# Substitutions in a minibinder against mammalian ependymin-related protein 1

The target was mammalian ependymin-related protein 1 from Owenia fusiformis.

Target sequence: MKIFLFLGLIAAVYSQAARRCETPKQWEAVIIRHDHTDDFSSRAKLSYDAFGERSRETETVYMNGKEAFYDILRLHKERVEFVVDIRTKKCERRELTYPFRPFEIPENARSYGEAYIGGSLLGSGVLINQWEANMPNDAKWTGQWAIDGCIPVYDHYWHNYVNYTSYHFYDVTLGISDPNVFIPPSTCK

Starting minibinder: SKEELLKELKGYAARFEKFMENNDFISDSKLHKFYYALMILYNPDDADEEEIAFAIDIIEKAIR

Predicted starting complex, target first:
Amino acid sequence: MKIFLFLGLIAAVYSQAARRCETPKQWEAVIIRHDHTDDFSSRAKLSYDAFGERSRETETVYMNGKEAFYDILRLHKERVEFVVDIRTKKCERRELTYPFRPFEIPENARSYGEAYIGGSLLGSGVLINQWEANMPNDAKWTGQWAIDGCIPVYDHYWHNYVNYTSYHFYDVTLGISDPNVFIPPSTCK
Amino acid sequence: SKEELLKELKGYAARFEKFMENNDFISDSKLHKFYYALMILYNPDDADEEEIAFAIDIIEKAIR
């Protein structure tokens, strides 16, 4: 604290005042995922609840020349997930061994400034803030969040050890329209 | 044989579960390779040898 008080008076602190905002805790969206170092993409309809550390998604997956369709419920507080093959109705109930990953701007992120996605004229595009962060194990993160509402638009993660992935967020709506989406399928054992 | 391939796939699925326990981050690509294997193992009568061999190949590469 004492050192950065010398960093050009208060102005340097205020020039870093592209304020990290908190993503809404409950929302629904369409997510497009790509792994750029692998033959993988998916399109999912997601229900996201960071209060309960839970998610429900229905997705179409293209992977290594194969197409698959899944309905996945992840209940991280209960440490369980349910993976349903939509076509065959087969359901696997299994233990979750990895933590809930929130869609948030990392606490150490730095802003590259504001920009418009699409047109820059009034009413033509979406005003976003551009973020970057260094992540553990020499990974890199970049993201684009809408200024209005702190809504994710784009999330990009790169690590030599763990593939090169991007997420695109479309049709974000706040809240959970059907709370029953988090109830486990009755046919899963 | 199909039985031998299923045994091998079952082995790789178990190794992938260990991989998940030892890693804080699992990519969507790797996770979906595992789901593909699980769906075959859930109802092996619906899979042929080519599908099982494919599943072995992609899951093996995911845990290298």
């Amino acid at each position: 604290m004492k050192i950065f008080l010398f960093l050009g008076l208060i102005a340097a602190v205020y020039s870093q005042a592209a304020r990290r905002c908190e993503t809404p805790k409950q929302w629904e969206a369409v997510i497009i995922r790509h792994d750029h170092t692998d033959d993988f993409s998916s399109r999912a309809k997601l229900s996201y609840d960071a209060f309960g550390e839970r998610s429900r998604e229905t997705e179409t997956v293209y992977m290594n020349g194969k197409e698959a369709f899944y309905d996945i419920l992840r209940l991280h507080k209960e440490r369980v997930e349910f993976v349903v093959d939509i076509r065959t109705k087969k359901c696997e109930r299994r233990e979750l061994t990895y933590p809930f990953r929130p869609f948030e701007i990392p606490e150490n992120a730095r802003s590259y400034g504001e920009a418009y996605i699409g047109g820059s004229l009034l009413g033509s595009g979406v005003l976003i803030n551009q973020w970057e962060a260094n992540m553990p194990n020499d990974a890199k993160w970049t993201g684009q969040w809408a200024i209005d509402g702190c809504i994710p638009v784009y999330d990009h993660y790169w690590h030599n050890y763990v593939n090169y992935t991007s997420y695109h967020f479309y049709d974000v709506t706040l809240g959970i329209s059907d709370p029953n989406v988090f109830i486990p399928p009755s046919t899963c054992k | 044989s199909k039985e031998e391939l299923l045994k091998e796939l079952k082995g790789y699925a178990a190794r992938f579960e260990k991989f998940m326990e030892n890693n804080d981050f699992i990519s969507d690509s790797k996770l979906h390779k595992f789901y593909y294997a699980l769906m075959i193992l859930y109802n092996p009568d619906d899979a042929d040898e080519e599908e099982i061999a494919f599943a072995i190949d992609i899951i093996e590469k995911a845990i290298r």

All structures here were modelled, and each gain, loss or tie in binding came from computation rather than measurement.

## K30E

The first variant reversed the charge of binder K30, a helix 2 residue that had no consistent contact with the target. Predicted binding was sharply reduced, and the starting design remained the current lead.

The variant could not be placed reliably on the target, so contacts did not explain the loss. One possibility is that glutamate was repelled by nearby acidic groups such as target D35.

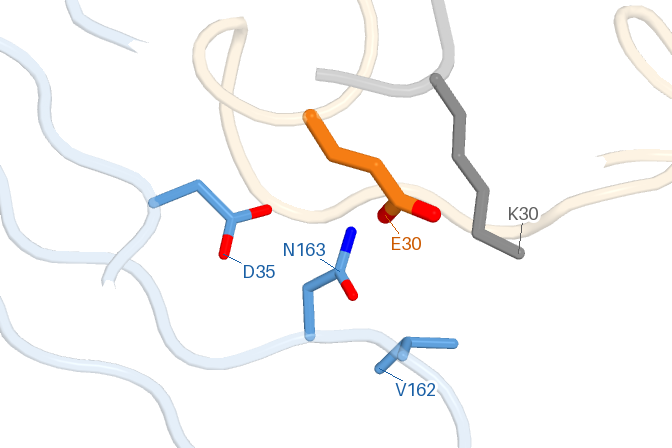
K30E overlaid on the earlier design's pose near target D35, V162 and N163, with the old side chain in gray, the new one in orange and target residues in blue. These views use one predicted model apiece and draw its polar contacts as dashes; the text goes by what most predictions agree on, which may be fewer bonds.

## Y35H

Binder Y35, in helix 2, lay against target Y70, I72, E81 and V83 and hydrogen bonded to R74 and E81. Replacing it with histidine reduced predicted binding, and the substitution was dropped.

H35 kept the hydrogen bond to target E81 and the contact with V83, but lost Y70, I72 and R74. Tyrosine probably suited this site because its ring covered the nonpolar surface while its hydroxyl reached the charged residues beyond. The shorter histidine could do only part of that.

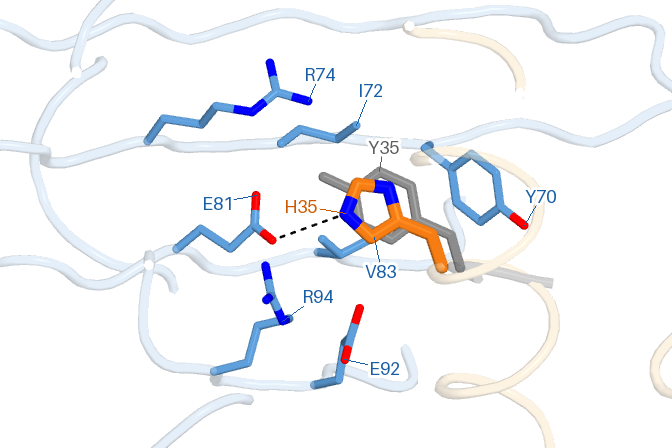
Y35H with target Y70, I72, R74, E81 and V83.

## M20Q

In helix 1, binder M20 only grazed target R94 and T97. With glutamine in its place, predicted binding was essentially unchanged, so the current lead kept methionine.

Q20 hydrogen bonded to target R94 and rested against Y98. A hydrogen bond at an exposed edge largely replaces one to water, which may be why the new contacts brought no clear benefit.

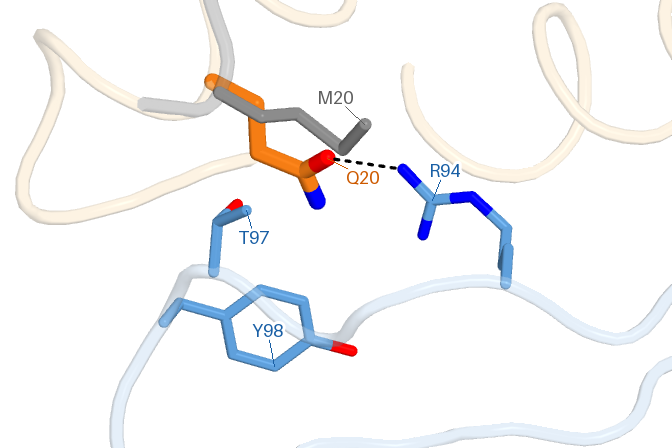
M20Q with target R94, T97 and Y98.

## H32A

Binder H32 projected from helix 2 toward target F40, E59, V61 and Y70, and hydrogen bonded to E59. Cutting it back to alanine improved predicted binding, and this variant became the current lead.

A32 still touched target F40 and V61 but gave up E59. The binder's backbone now hydrogen bonded to target Y70 at positions 32 and 36, and binder I26 gained contact with target Y98, while binder K33 lost M63. The likely explanation is that a bulky, polar ring fitted this mostly hydrophobic patch poorly, and removing it let the helix settle against target Y70.

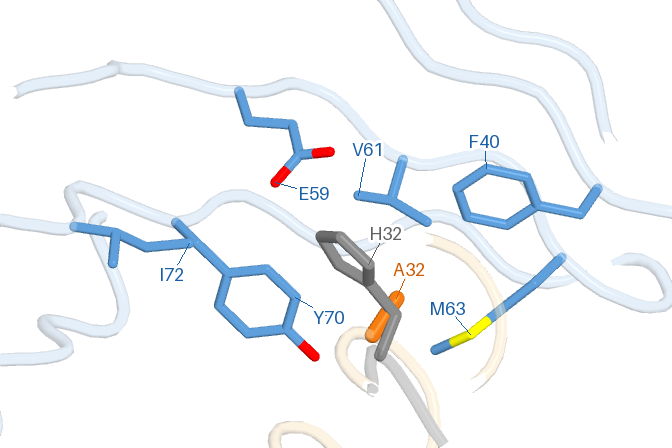
H32A with target F40, E59, V61, M63 and Y70.

## Y35R

Arginine was next put in place of binder Y35, whose ring covered target Y70, I72 and V83 and whose hydroxyl bonded to R74 and E81. The result was a large reduction in predicted binding, so tyrosine stayed.

R35 reached the same nonpolar residues and formed a salt bridge with target E81, but it also brought positive charge close to target R74. The backbone hydrogen bonds to target Y70 disappeared, as did the contact between binder I26 and target Y98, although binder L38 gained R94. Taken with the histidine result, this suggested that the site favored a long, neutral aromatic able to partner both members of an oppositely charged pair.

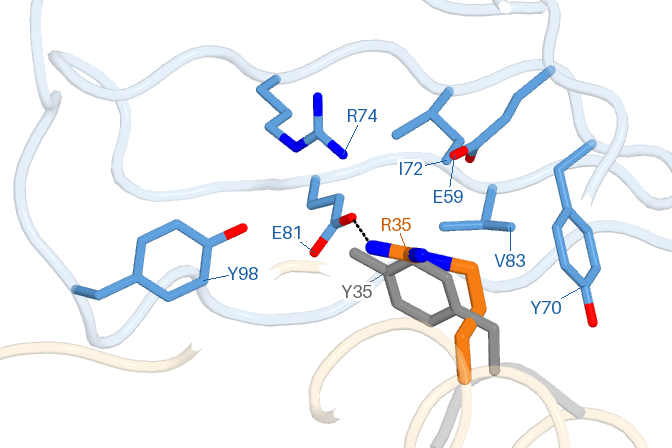
Y35R with target Y70, I72, R74, E81 and V83.

## M39Y

Binder M39, one turn further along helix 2, sat against target V83 and D85. Predicted binding was greatly reduced when it became tyrosine, and the variant was discarded.

The model found no dependable binding position, leaving the cause uncertain. Methionine is unbranched and can bend to follow a surface, whereas a broad, rigid ring may not have fitted between the helix and the target's strands.

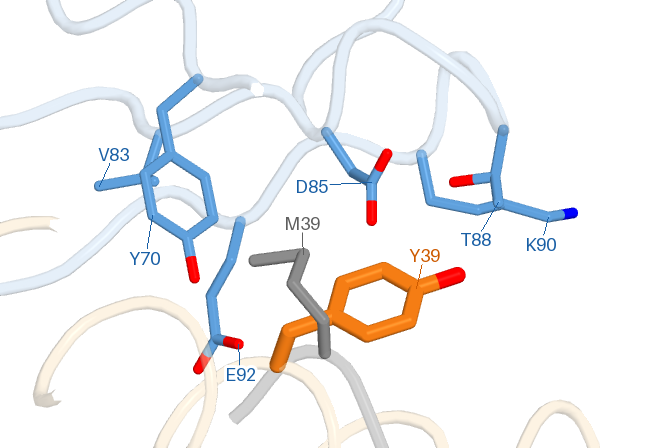
M39Y overlaid on the earlier design's pose, with target V83, D85, K90 and E92.

## Y36L

In the current lead, binder Y36 of helix 2 touched target M63, and its backbone hydrogen bonded to Y70. Leucine left predicted binding about the same and was not carried forward.

L36 preserved both interactions. Nearby, binder M39 picked up target K90 as binder N43 lost it, and the contacts from binder A32's backbone to target Y70 and from binder L38 to target E92 lapsed. The aromatic ring seemed dispensable here, since another hydrophobic side chain could cover the target's methionine.

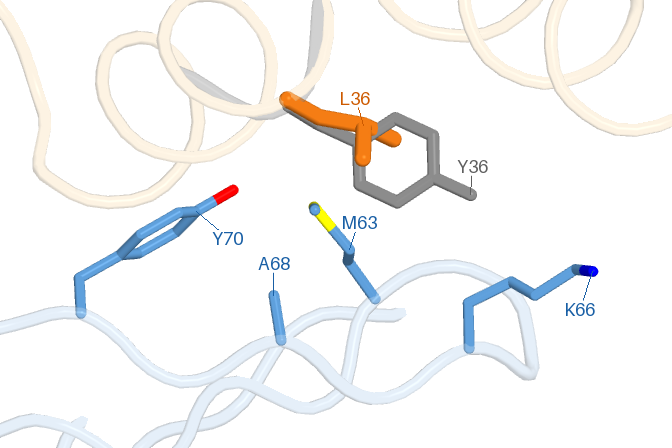
Y36L with target M63, K66, A68 and Y70.

## F34M

Binder F34, also in helix 2, leaned on target R94. The methionine variant showed reduced predicted binding and was set aside.

M34 made no lasting contact with the target. Binder L38 moved against target R94 and binder D28 against Y167, but the backbone hydrogen bond from binder A32 to target Y70 was lost. An aromatic face can interact favorably with arginine's flat, positively charged end, and hydrophobicity alone apparently did not replace that.

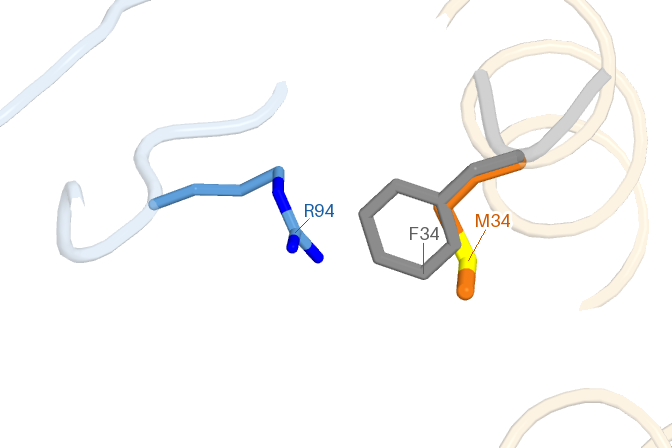
F34M with target R94.

## F54T

Over in helix 3, binder F54 contacted target N64 and K66. Swapping it for the much smaller threonine left predicted binding effectively unchanged, and the current lead stood.

T54 retained only target K66. Binder I58 lost contact with target M63, while the backbone of binder M20 gained a hydrogen bond to target T97. The phenylalanine probably contributed little because it met polar residues at the rim of the site.

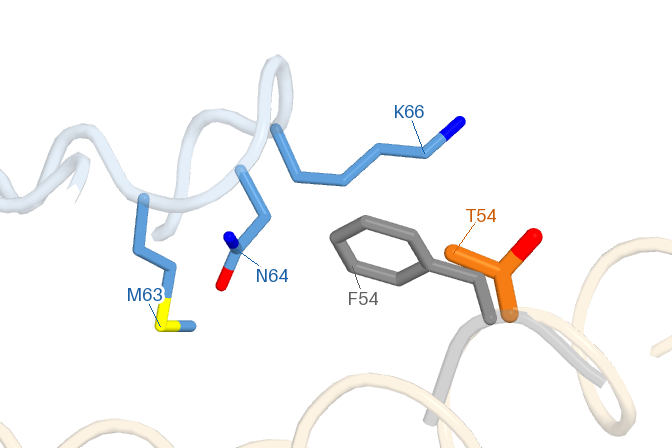
F54T with target M63, N64 and K66.

## F34N

This variant exchanged binder F34, the ring against target R94, for a small polar asparagine. Predicted binding was reduced by a wide margin, and phenylalanine was retained.

No trustworthy complex emerged, so the reason could only be inferred. Methionine had removed the ring but kept the nonpolar bulk, whereas asparagine removed both and is also less comfortable in a helix. That order fitted a preference for a large hydrophobic residue, ideally aromatic.

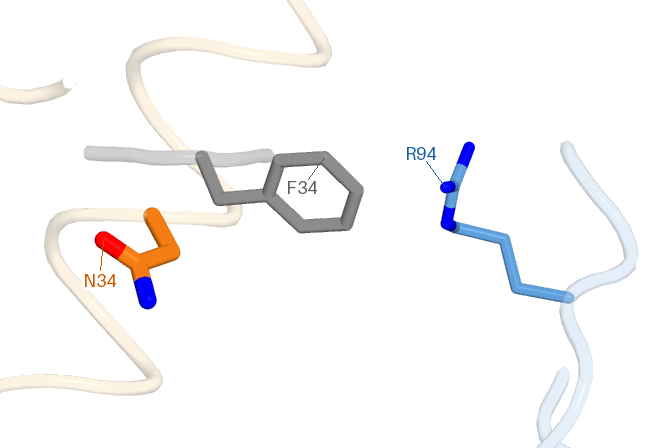
F34N with target R94.

## I26E

Binder I26, in the loop between helices 1 and 2, rested on target Y98. Glutamate here sharply reduced predicted binding and was not kept.

The variant's placement was too uncertain to assign contacts. Putting a charge against the target's aromatic ring would be expected to remove a hydrophobic contact, and it may also have disturbed the binder's loop.

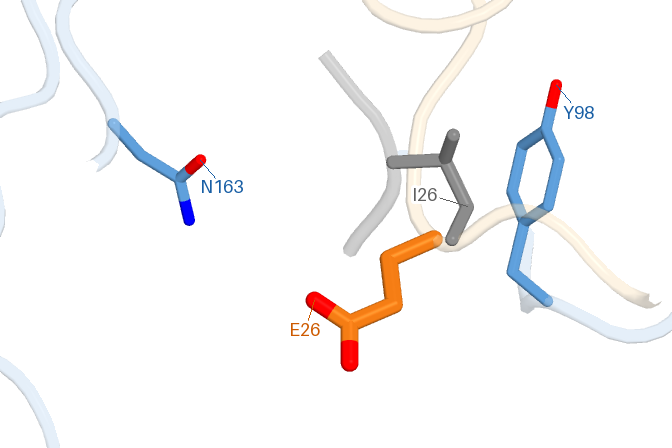
I26E with target Y98 and N163.

## D24V

In the same loop, binder D24 touched target P99. Changing it to valine produced a large reduction in predicted binding, leaving the current lead in place.

Again the model could not settle on a bound arrangement. The proline contact did not explain this, since valine ought to be an acceptable neighbor for proline. Aspartate often supports turns that a beta-branched residue accommodates poorly, so loop shape may have been responsible.

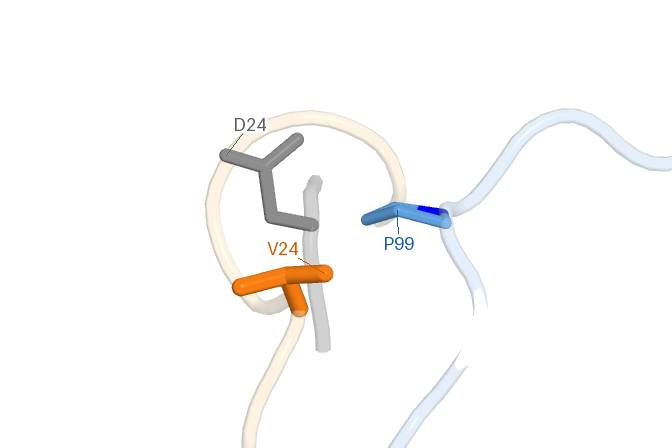
D24V with target P99.

## D28P

Near the start of helix 2, binder D28 formed a salt bridge with target R33, hydrogen bonded to Y167 and touched F40. With proline at this position, predicted binding was strongly reduced, and aspartate stayed.

The binder adopted a different pose, with P28 against target F103. Proline has no charge or side-chain hydrogen bonding group, and it constrains the backbone. Losing the polar anchor to target R33 was a plausible cause, though a change in backbone geometry could also have contributed.

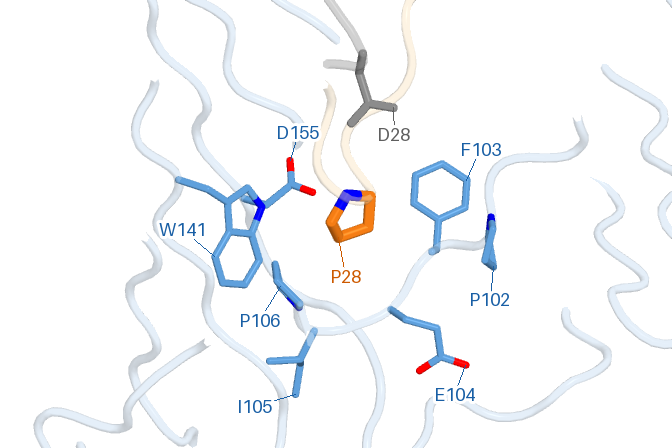
D28P with the old binder overlaid on the variant's pose, near target P102, F103, E104 and W141.

## F25L

Binder F25, another residue of the loop before helix 2, lay against target R101 in the current lead. Predicted binding was much reduced with leucine, so this substitution was dropped.

The binder shifted, and L25 only brushed target N137 and Y157. Binder I26 lost target Y98, binder D28 no longer lay against R33, and binder A32 lost its backbone hydrogen bond to Y70. A new hydrogen bond from binder N43 to target E92 did not make up the difference. The phenyl ring likely helped hold this end of the binder in position.

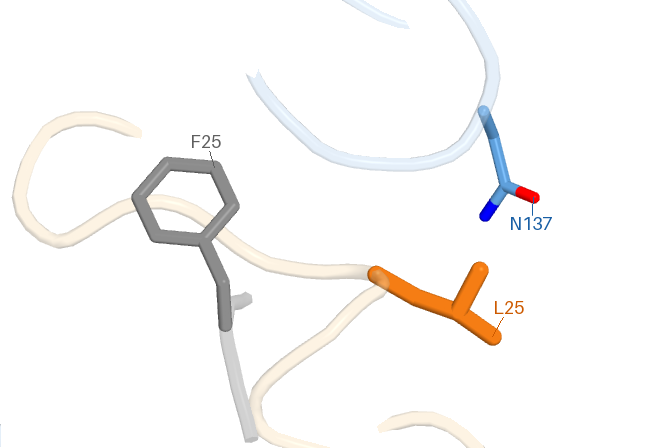
F25L with the old binder overlaid on the variant's pose, near target N137.

## A32V

Binder A32, introduced earlier in helix 2, touched target F40 and V61 and hydrogen bonded through its backbone to Y70. Enlarging it to valine improved predicted binding, making this variant the current lead.

V32 contacted target F40, V61, M63 and Y70, and binder F25 gained target N163. There were apparent costs: binder D28 lost a hydrogen bond to target Y167 and approached the like-charged E57 and E59, and binder L38 lost target E92. Histidine, alanine and valine together suggested a hydrophobic pocket that alanine underfilled and that valine could occupy without burying polar atoms.

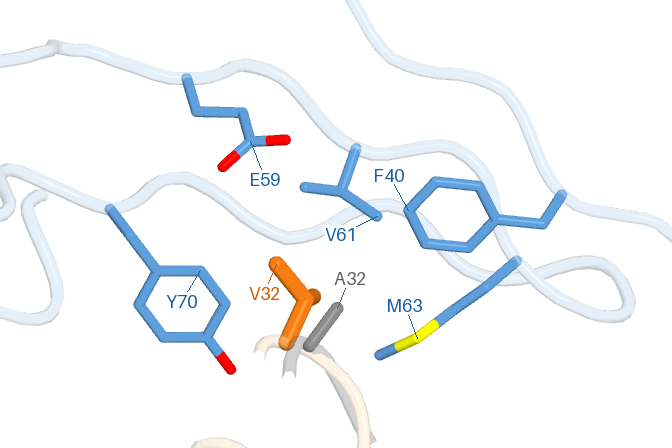
A32V with target F40, E59, V61, M63 and Y70.

## The final design

The best design was the A32V variant, which differed from the start only by H32V, reached by way of alanine. Its predicted binding was greatly improved over the starting design, and its interface was modelled with confidence.

Final minibinder: SKEELLKELKGYAARFEKFMENNDFISDSKLVKFYYALMILYNPDDADEEEIAFAIDIIEKAIR

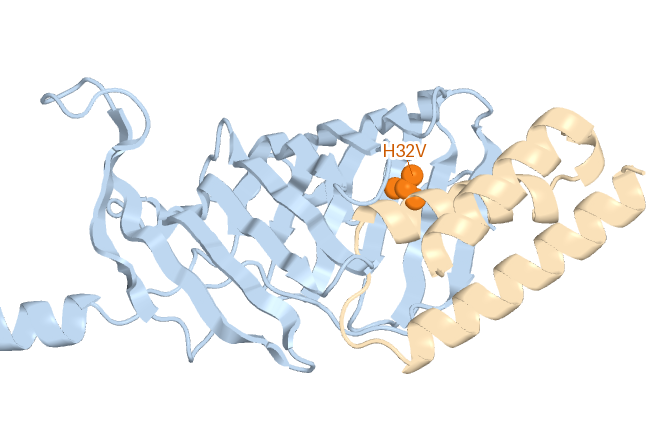
The whole final complex, with the target in pale blue, the binder in pale orange and the side chain that differs from the start as orange spheres.

## What this target wants from a binder

The predictions favored a binder with helix 2 laid across the target's strands. Binder position 32 did best with a compact hydrophobic side chain, valine, against target F40, V61, M63 and Y70. Position 35 favored tyrosine, covering target Y70, I72 and V83 while hydrogen bonding to R74 and E81. Position 34 favored an aromatic ring against target R94, position 39 a flexible methionine over target V83 and D85, and position 28 an aspartate paired with target R33.

The preceding loop was also sensitive, with the models preferring binder D24, aromatic F25 and hydrophobic I26. Binder K30 was worth keeping too, and in the final complex it hydrogen bonded to the backbone of target V162. Binder positions 20, 36 and 54 each tolerated the substitution tried.

The predictions argued against glutamate at binder positions 26 and 30, valine at 24, proline at 28, a bulky polar ring at 32, positive charge beside target R74, tyrosine at 39, and giving up the aromatic rings at 25, 34 or 35.